# A nanobody against a response regulatory domain

A proline, just ahead of a short strand and near a helix, lay at the centre of the site on the target, a response regulatory domain-containing protein. All structures and binding outcomes here were predicted, not measured.

Target sequence: MTQASILLVEDEALIRMMLVQMVEELGHTVIAEAASVDDGRSVAQIEGYDLAILDINLDGMSVRPVAEAVRSRGLPFFFLSGYGSSGVPHGFEGTPVLAKPCTLDRLKDTIDAVLPNGKT

Starting nanobody (VHH): QVQLVETGGGLVQPGGSLRLSCTASGFDFRFSMMNWVRQAPGKGLEWLSRIYTNPDAAKYADSVKGRFTISRDNAKNTLYLQMNSLQPDDTAVYFCARGGYTGDPDPDEFDSWGQGTQVTVSS

A model of the two together, with the target as the first chain:
């Protein structure tokens, strides 16, 4: 229903490509991508995204600095958790988490669950 | 230190209403999924309702749909459960809990719990 601009941070290229396709099939747009914590911190500062999708583990590193950047801007986000992955970064307990692999319906429901109605 | 404190329980007559509150501290409530769960005497945990970070996004168990309403006030770090049309079967200890995966709710996945508040529905 609502079309959103999405920041996606995911280190695995095939997983990232599949997620972009799924997000776009839902009618949203991925306007920025990052595959590392450092790049994720930089793209989290860009203007124009409505929501961030953040993989918990970026090549063995915590996504926490990216999540801090998104939260400091007051923007919604949720985590992706892979098979066998640990819990969310310290300080972000309770944040919505979508398990991977996910169906298109599960991704849609999770986006709808965090994205506020109306434009910002 | 994460704390969740439930209040508002008590004794009500059948058909009555009650509003539970859960005050949160020690974490950023704005960005947390929150849940209500109950445990009736001698029974297991029953998940009742969840509210996401979008306050318009809520889920309910079939047993309470239409009678209970979950809500949140992020400015007060408070989660609410409005319970209407209460019946004796609603007698339980009610807990608020944080977290879980966004799919089907599973109380084993919740990472923080309050101590609970007793609700008794009796003539």
């Amino acid at each position: 229903m609502t079309q959103a601009s999405i920041l996606l941070v995911e280190d695995e290229a095939l997983i990232r490509m599949m997620l972009v396709q799924m997000v776009e099939e839902l009618g949203h747009t991925v306007i920025a991508e990052a595959a590392s914590v450092d790049d994720g911190r930089s793209v989290a500062q860009i203007e124009g995204y409505d929501l961030a999708i953040l993989d918990i583990n970026l090549d063995g590193m915590s996504v926490r600095p990216v999540a801090e950047a998104v939260r400091s801007r007051g923007l919604p986000f949720f985590f992706l958790s892979g098979y066998g992955s640990s819990g969310v970064p310290h300080g972000f307990e309770g944040t919505p988490v979508l398990a991977k692999p996910c169906t298109l319906d599960r991704l849609k429901d999770t986006i709808d669950a965090v994205l506020p109605n109306g434009k910002t | 230190q994460v704390q969740l404190v439930e209040t508002g329980g008590g004794l009500v007559q059948p058909g009555g209403s009650l509003r539970l509150s859960c005050t949160a501290s020690g974490f950023d409530f704005r960005f947390s999924m929150m849940n209500w769960v109950r445990q009736a005497p001698g029974k297991g945990l029953e998940w009742l309702s969840r509210i996401y970070t979008n306050p318009d996004a809520a889920k309910y168990a079939d047993s309470v749909k239409g009678r209970f309403t979950i809500s949140r006030d992020n400015a007060k770090n408070t989660l609410y459960l409005q319970m209407n049309s209460l019946q004796p079967d609603d007698t339980a200890v009610y807990f608020c809990a944080r977290g879980g995966y966004t799919g089907d709710p599973d109380p084993d996945e919740f990472d923080s719990w309050g101590q609970g508040t007793q609700v008794t529905v009796s003539s």

Numbering is sequential along each chain rather than by an antibody scheme, and residues belong to the nanobody unless marked as the target's.

## The CDRs around target P96

In the F31->R, M33->I candidate, the predicted interaction was weaker than in the starting design. F31 had rested against target R71, G74 and F77, while M33 had covered target P96 and made a backbone hydrogen bond to target G94. No reliable pose emerged to show the new contacts, and the start remained the running best.

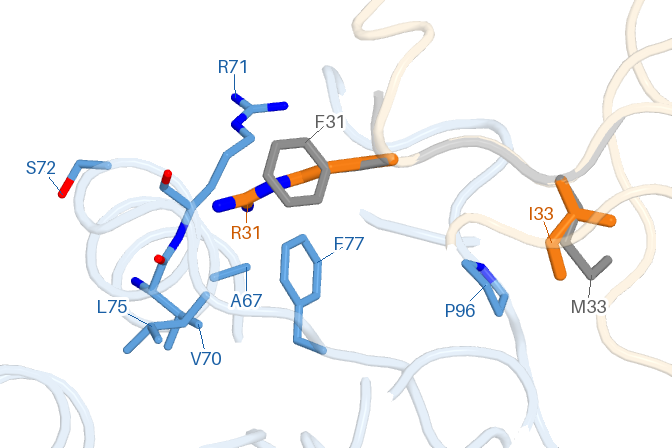
F31->R and M33->I overlaid on the earlier pose near target R71, F77 and P96, with old side chains gray, new ones orange and target residues blue. Only one of the repeated predictions is pictured each time, with dashes for its possible hydrogen bonds; the text follows the consensus of the predictions, so the two can differ.

Incorporating M33->N and Y52->L reduced predicted affinity. M33 had lain against target P96 and Y52 against target A113. The candidate could not be placed with confidence, so a loss of nonpolar coverage was only a possible explanation.

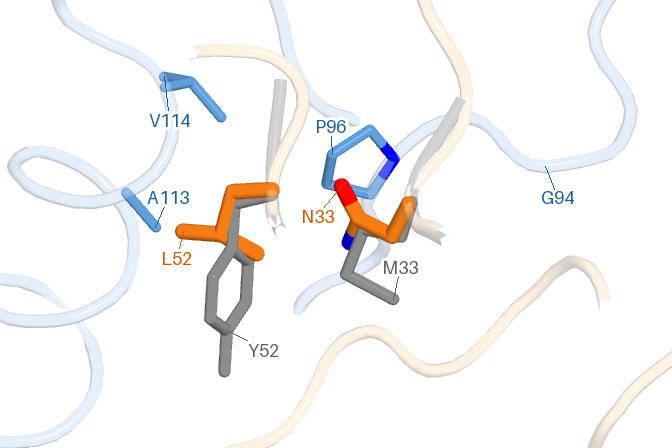
Y52->L and M33->N overlaid on the earlier pose near target G94, P96 and A113.

For Y101->W with T102->I, predicted binding improved greatly. The larger W101 kept target V97 and reached target A99. I102 gave up threonine's side-chain hydrogen bonds, kept its backbone bond to target V97 and added contact with target L98. Elsewhere, Y52 gained a hydrogen bond to the target F77 backbone, while some CDR2 packing disappeared. The nonpolar strand probably suited greasier side chains, though neither mutation was tested alone. This became the running best.

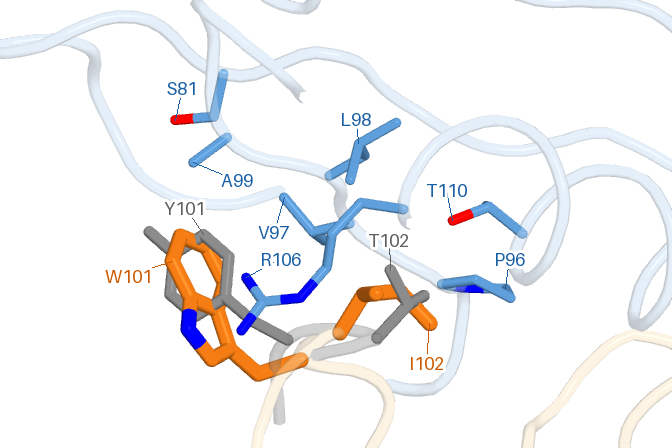
Y101->W and T102->I beside target V97, L98, A99 and T110.

After Y52->Q and G100->T, computed affinity was much lower, with no dependable pose. Besides bonding to target F77, Y52 had covered target P96, A113 and V114. G100 had made a backbone hydrogen bond with target V97, a close approach that a branched side chain might obstruct.

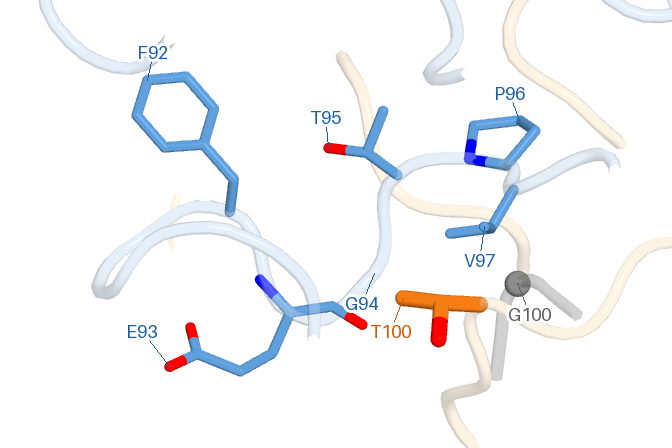
G100->T overlaid on the earlier pose near target T95, P96 and V97.

When M33->L and Y52->R went into the binder, predicted affinity fell sharply. Both original side chains had touched target P96. The new arrangement was uncertain, but arginine's charge plausibly suited that nonpolar patch poorly.

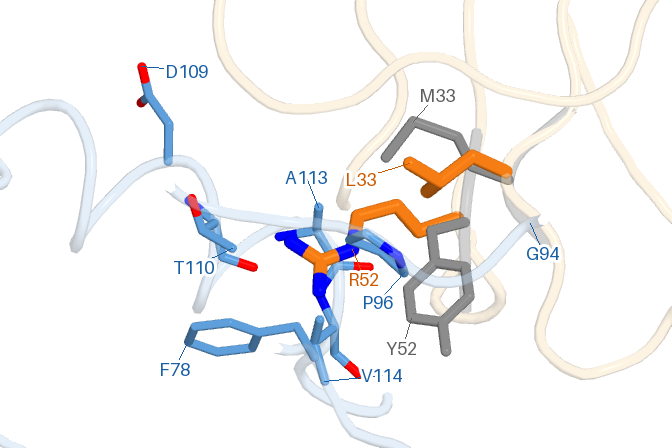
Y52->R and M33->L overlaid on the earlier pose near target P96, A113 and V114.

Once R30->K and G100->T were made, the modelled interaction was severely undermined and no trustworthy pose remained. R30 had only grazed target R71, so suspicion fell again on replacing the glycine bonded to target V97.

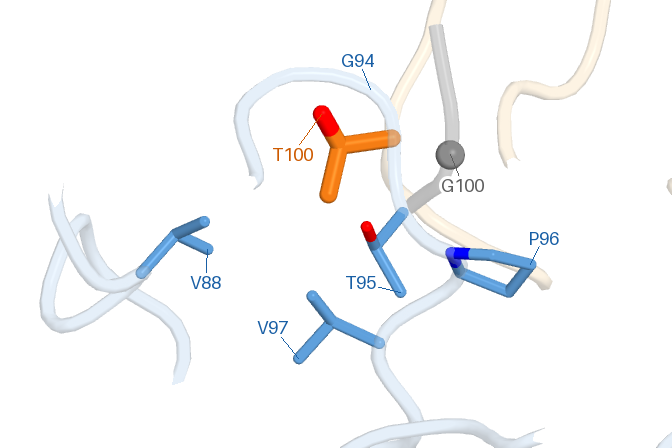
G100->T beside target V88, P96 and V97.

## The helix end and the CDR1 rim

In the D28->G, N54->F candidate, the predicted interaction was greatly weakened. D28 had merely brushed target R71, whereas N54 had hydrogen-bonded to the backbone of target D112 and A113. The pose was unresolved, but a phenyl ring cannot donate a hydrogen bond to carbonyls at a helix end, which may have mattered.

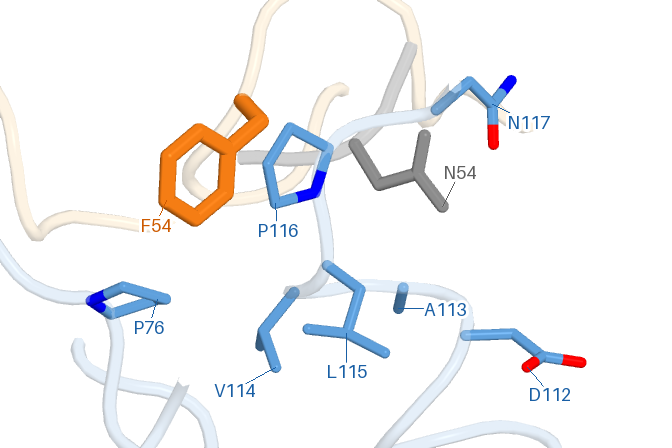
N54->F beside target D112, A113 and L115.

Incorporating D56->S and D104->N reduced expected affinity. Position 56 had no stable contact before or after, while N104 lost aspartate's faint touch on target R106, and presumably a charge attraction with it. Y52 also lost its hold on target F77 and P96, although neighbouring CDR2 residues gained packing.

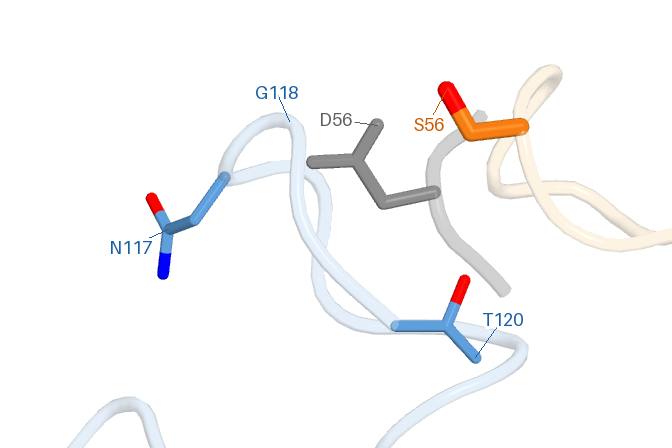
D56->S near target N117, G118 and T120.

For F31->Y with S32->R, predicted binding deteriorated badly relative to the running best. F31 had leaned on target R71, G74, L75 and P76, and S32 on target G94. Arginine may have crowded that target loop, but there was no convincing pose to check.

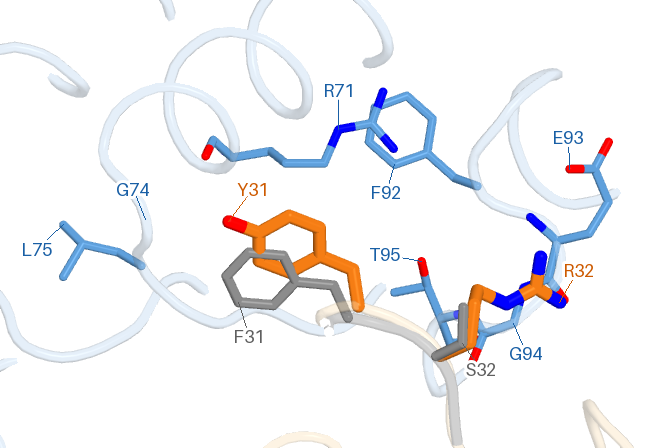
F31->Y and S32->R overlaid on the earlier pose near target R71, L75 and G94.

After S32->G and D111->G, computed affinity was far lower. G32 scarcely reached target G94, and G111 lost aspartate's marginal contact with target E93, which R98 engaged instead. These small shifts did not explain so large a drop, though the glycines may have loosened their loops.

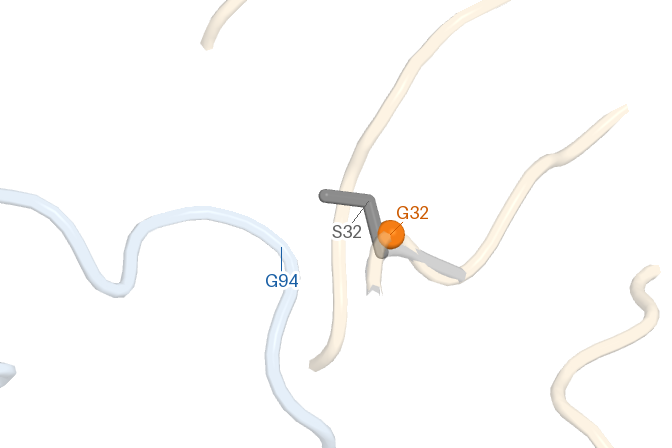
S32->G beside target G94.

When D28->Y and F31->L were introduced, predicted affinity fell steeply. D28 had skimmed target R71, and the F31 ring had lain against that arginine and the adjoining loop. Without a reliable pose, the cause stayed open.

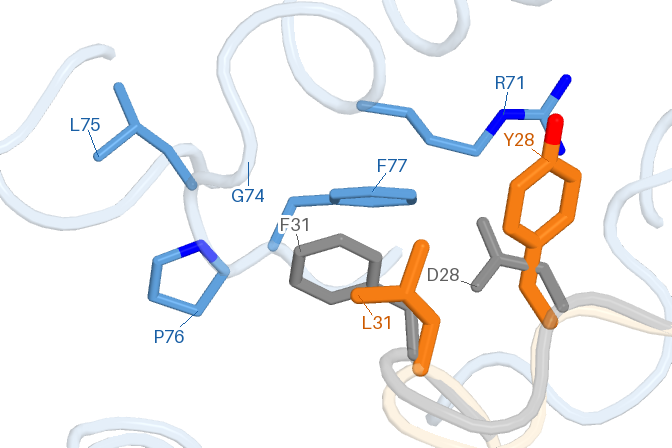
F31->L and D28->Y near target R71, L75 and P76.

## The strand and the helix face

Once Y52->I and I102->G were made, the modelled interaction was heavily undermined. I52 still touched target P96, A113 and V114 but lacked the hydrogen bond to target F77. G102 kept no stable contact where isoleucine had spanned strand and helix. The G100 bond to target V97 and a K59 salt bridge to target D109 also vanished, suggesting that I102 had helped seat the wider interface.

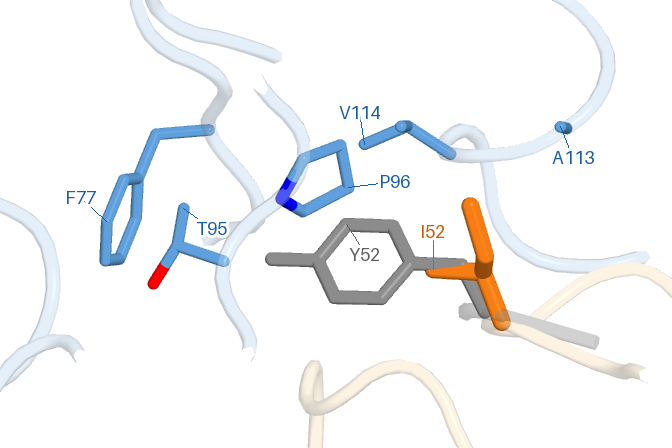
Y52->I among target F77, P96, A113 and V114.

In the F31->Y, A57->G candidate, the predicted interaction was strengthened. Y31 left the patch around target R71 and only grazed target G94 and T95. G57 brushed target D112 and A113, where alanine had pressed on the former. The Y52 bond to target F77 and some other CDR2 contacts went too, so the contacts did not explain the gain. Both mutations were carried forward.

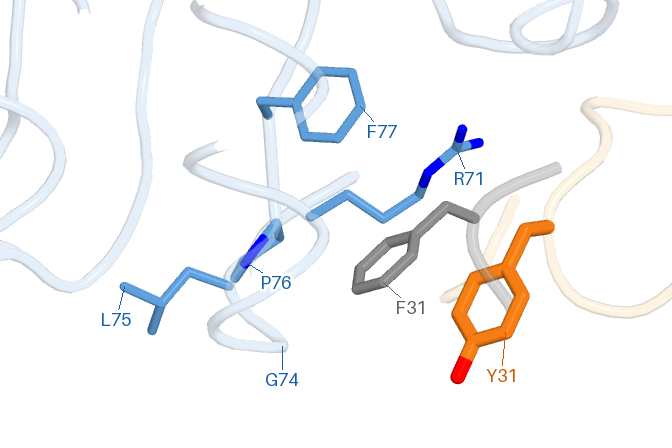
F31->Y with target R71, G74, L75 and P76.

Incorporating Y31->L and G100->R greatly reduced predicted affinity and left the pose uncertain. Y31 had hardly touched the target, so the likelier cause was arginine's bulk where G100 had bonded to target V97, in keeping with both threonine candidates.

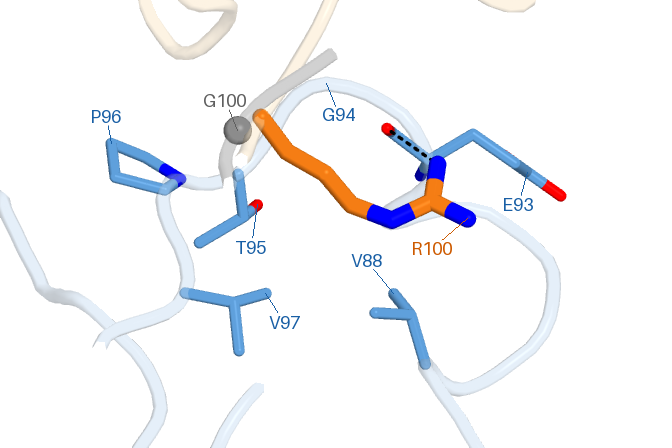
G100->R beside target E93, P96 and V97.

For G57->M with K59->R, computed binding deteriorated sharply. M57 settled against target D112 and A113, and CDR1 gained contact with target R71. However, R59 lost lysine's salt bridge to target D109 despite keeping the charge, and Y52 came off target P96 and V114. The larger side chains may have displaced CDR2.

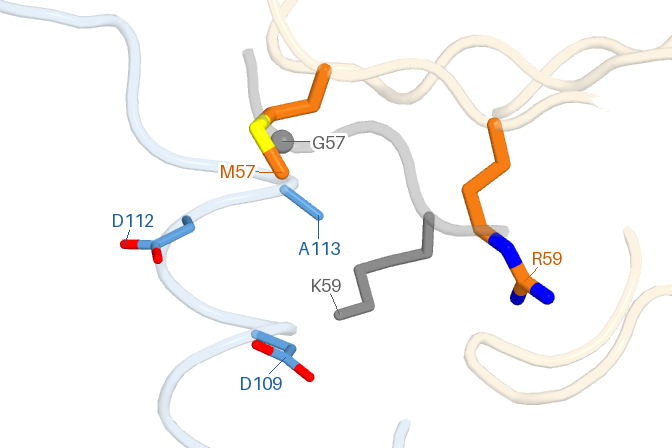
G57->M and K59->R beside target D109, D112 and A113.

After T53->L and D56->E, predicted affinity was higher. T53 had hydrogen-bonded to the backbone of target A113 and V114. L53 bonded to target A113 through its own backbone and nestled against target V114, a plausible hydrophobic gain. E56, like the aspartate, only skimmed target N117, and I102 added contact with target R106. The mutations were not tested separately, and both were kept.

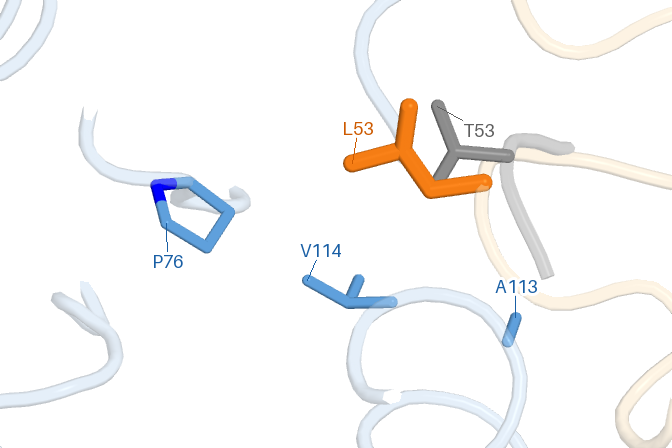
T53->L beside target P76, A113 and V114.

## The whole interface

That candidate was the best overall, with far better predicted binding than the start. It carried F31->Y, T53->L, D56->E, A57->G, Y101->W and T102->I.

Final sequence: QVQLVETGGGLVQPGGSLRLSCTASGFDFRYSMMNWVRQAPGKGLEWLSRIYLNPEGAKYADSVKGRFTISRDNAKNTLYLQMNSLQPDDTAVYFCARGGWIGDPDPDEFDSWGQGTQVTVSS

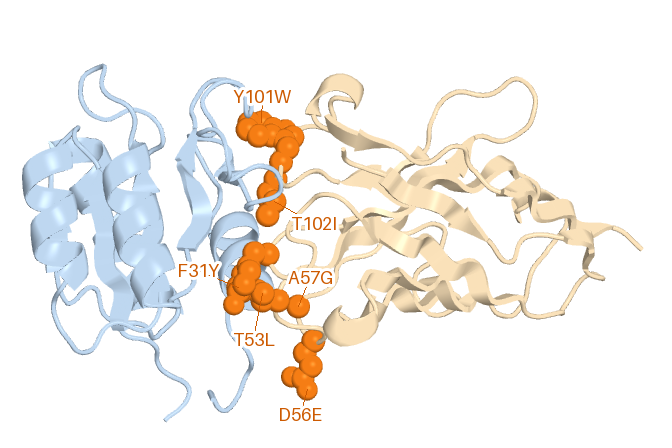
The final complex, with the target pale blue, the binder pale orange and side chains that differ from the start as orange spheres.

The predictions favored a CDR3 that paired its backbone with the target strand at V97 and A99, using glycine at 100, a large aromatic at 101 and a branched hydrophobic residue at 102. M33, Y52 and L53 gave nonpolar cover to target P96, A113 and V114. Polar contacts ringed this core: N54 bonded to the helix end, K59 and D104 formed salt bridges with target D109 and R106 respectively, and E109 bonded to target S85.

Because mutations came in pairs, the lessons for single positions remained inferences. The predictions disfavored candidates that added a side chain at 100, removed it at 102, replaced S32, M33, Y52 or N54, or disturbed the charge pairs, even by swapping lysine for arginine.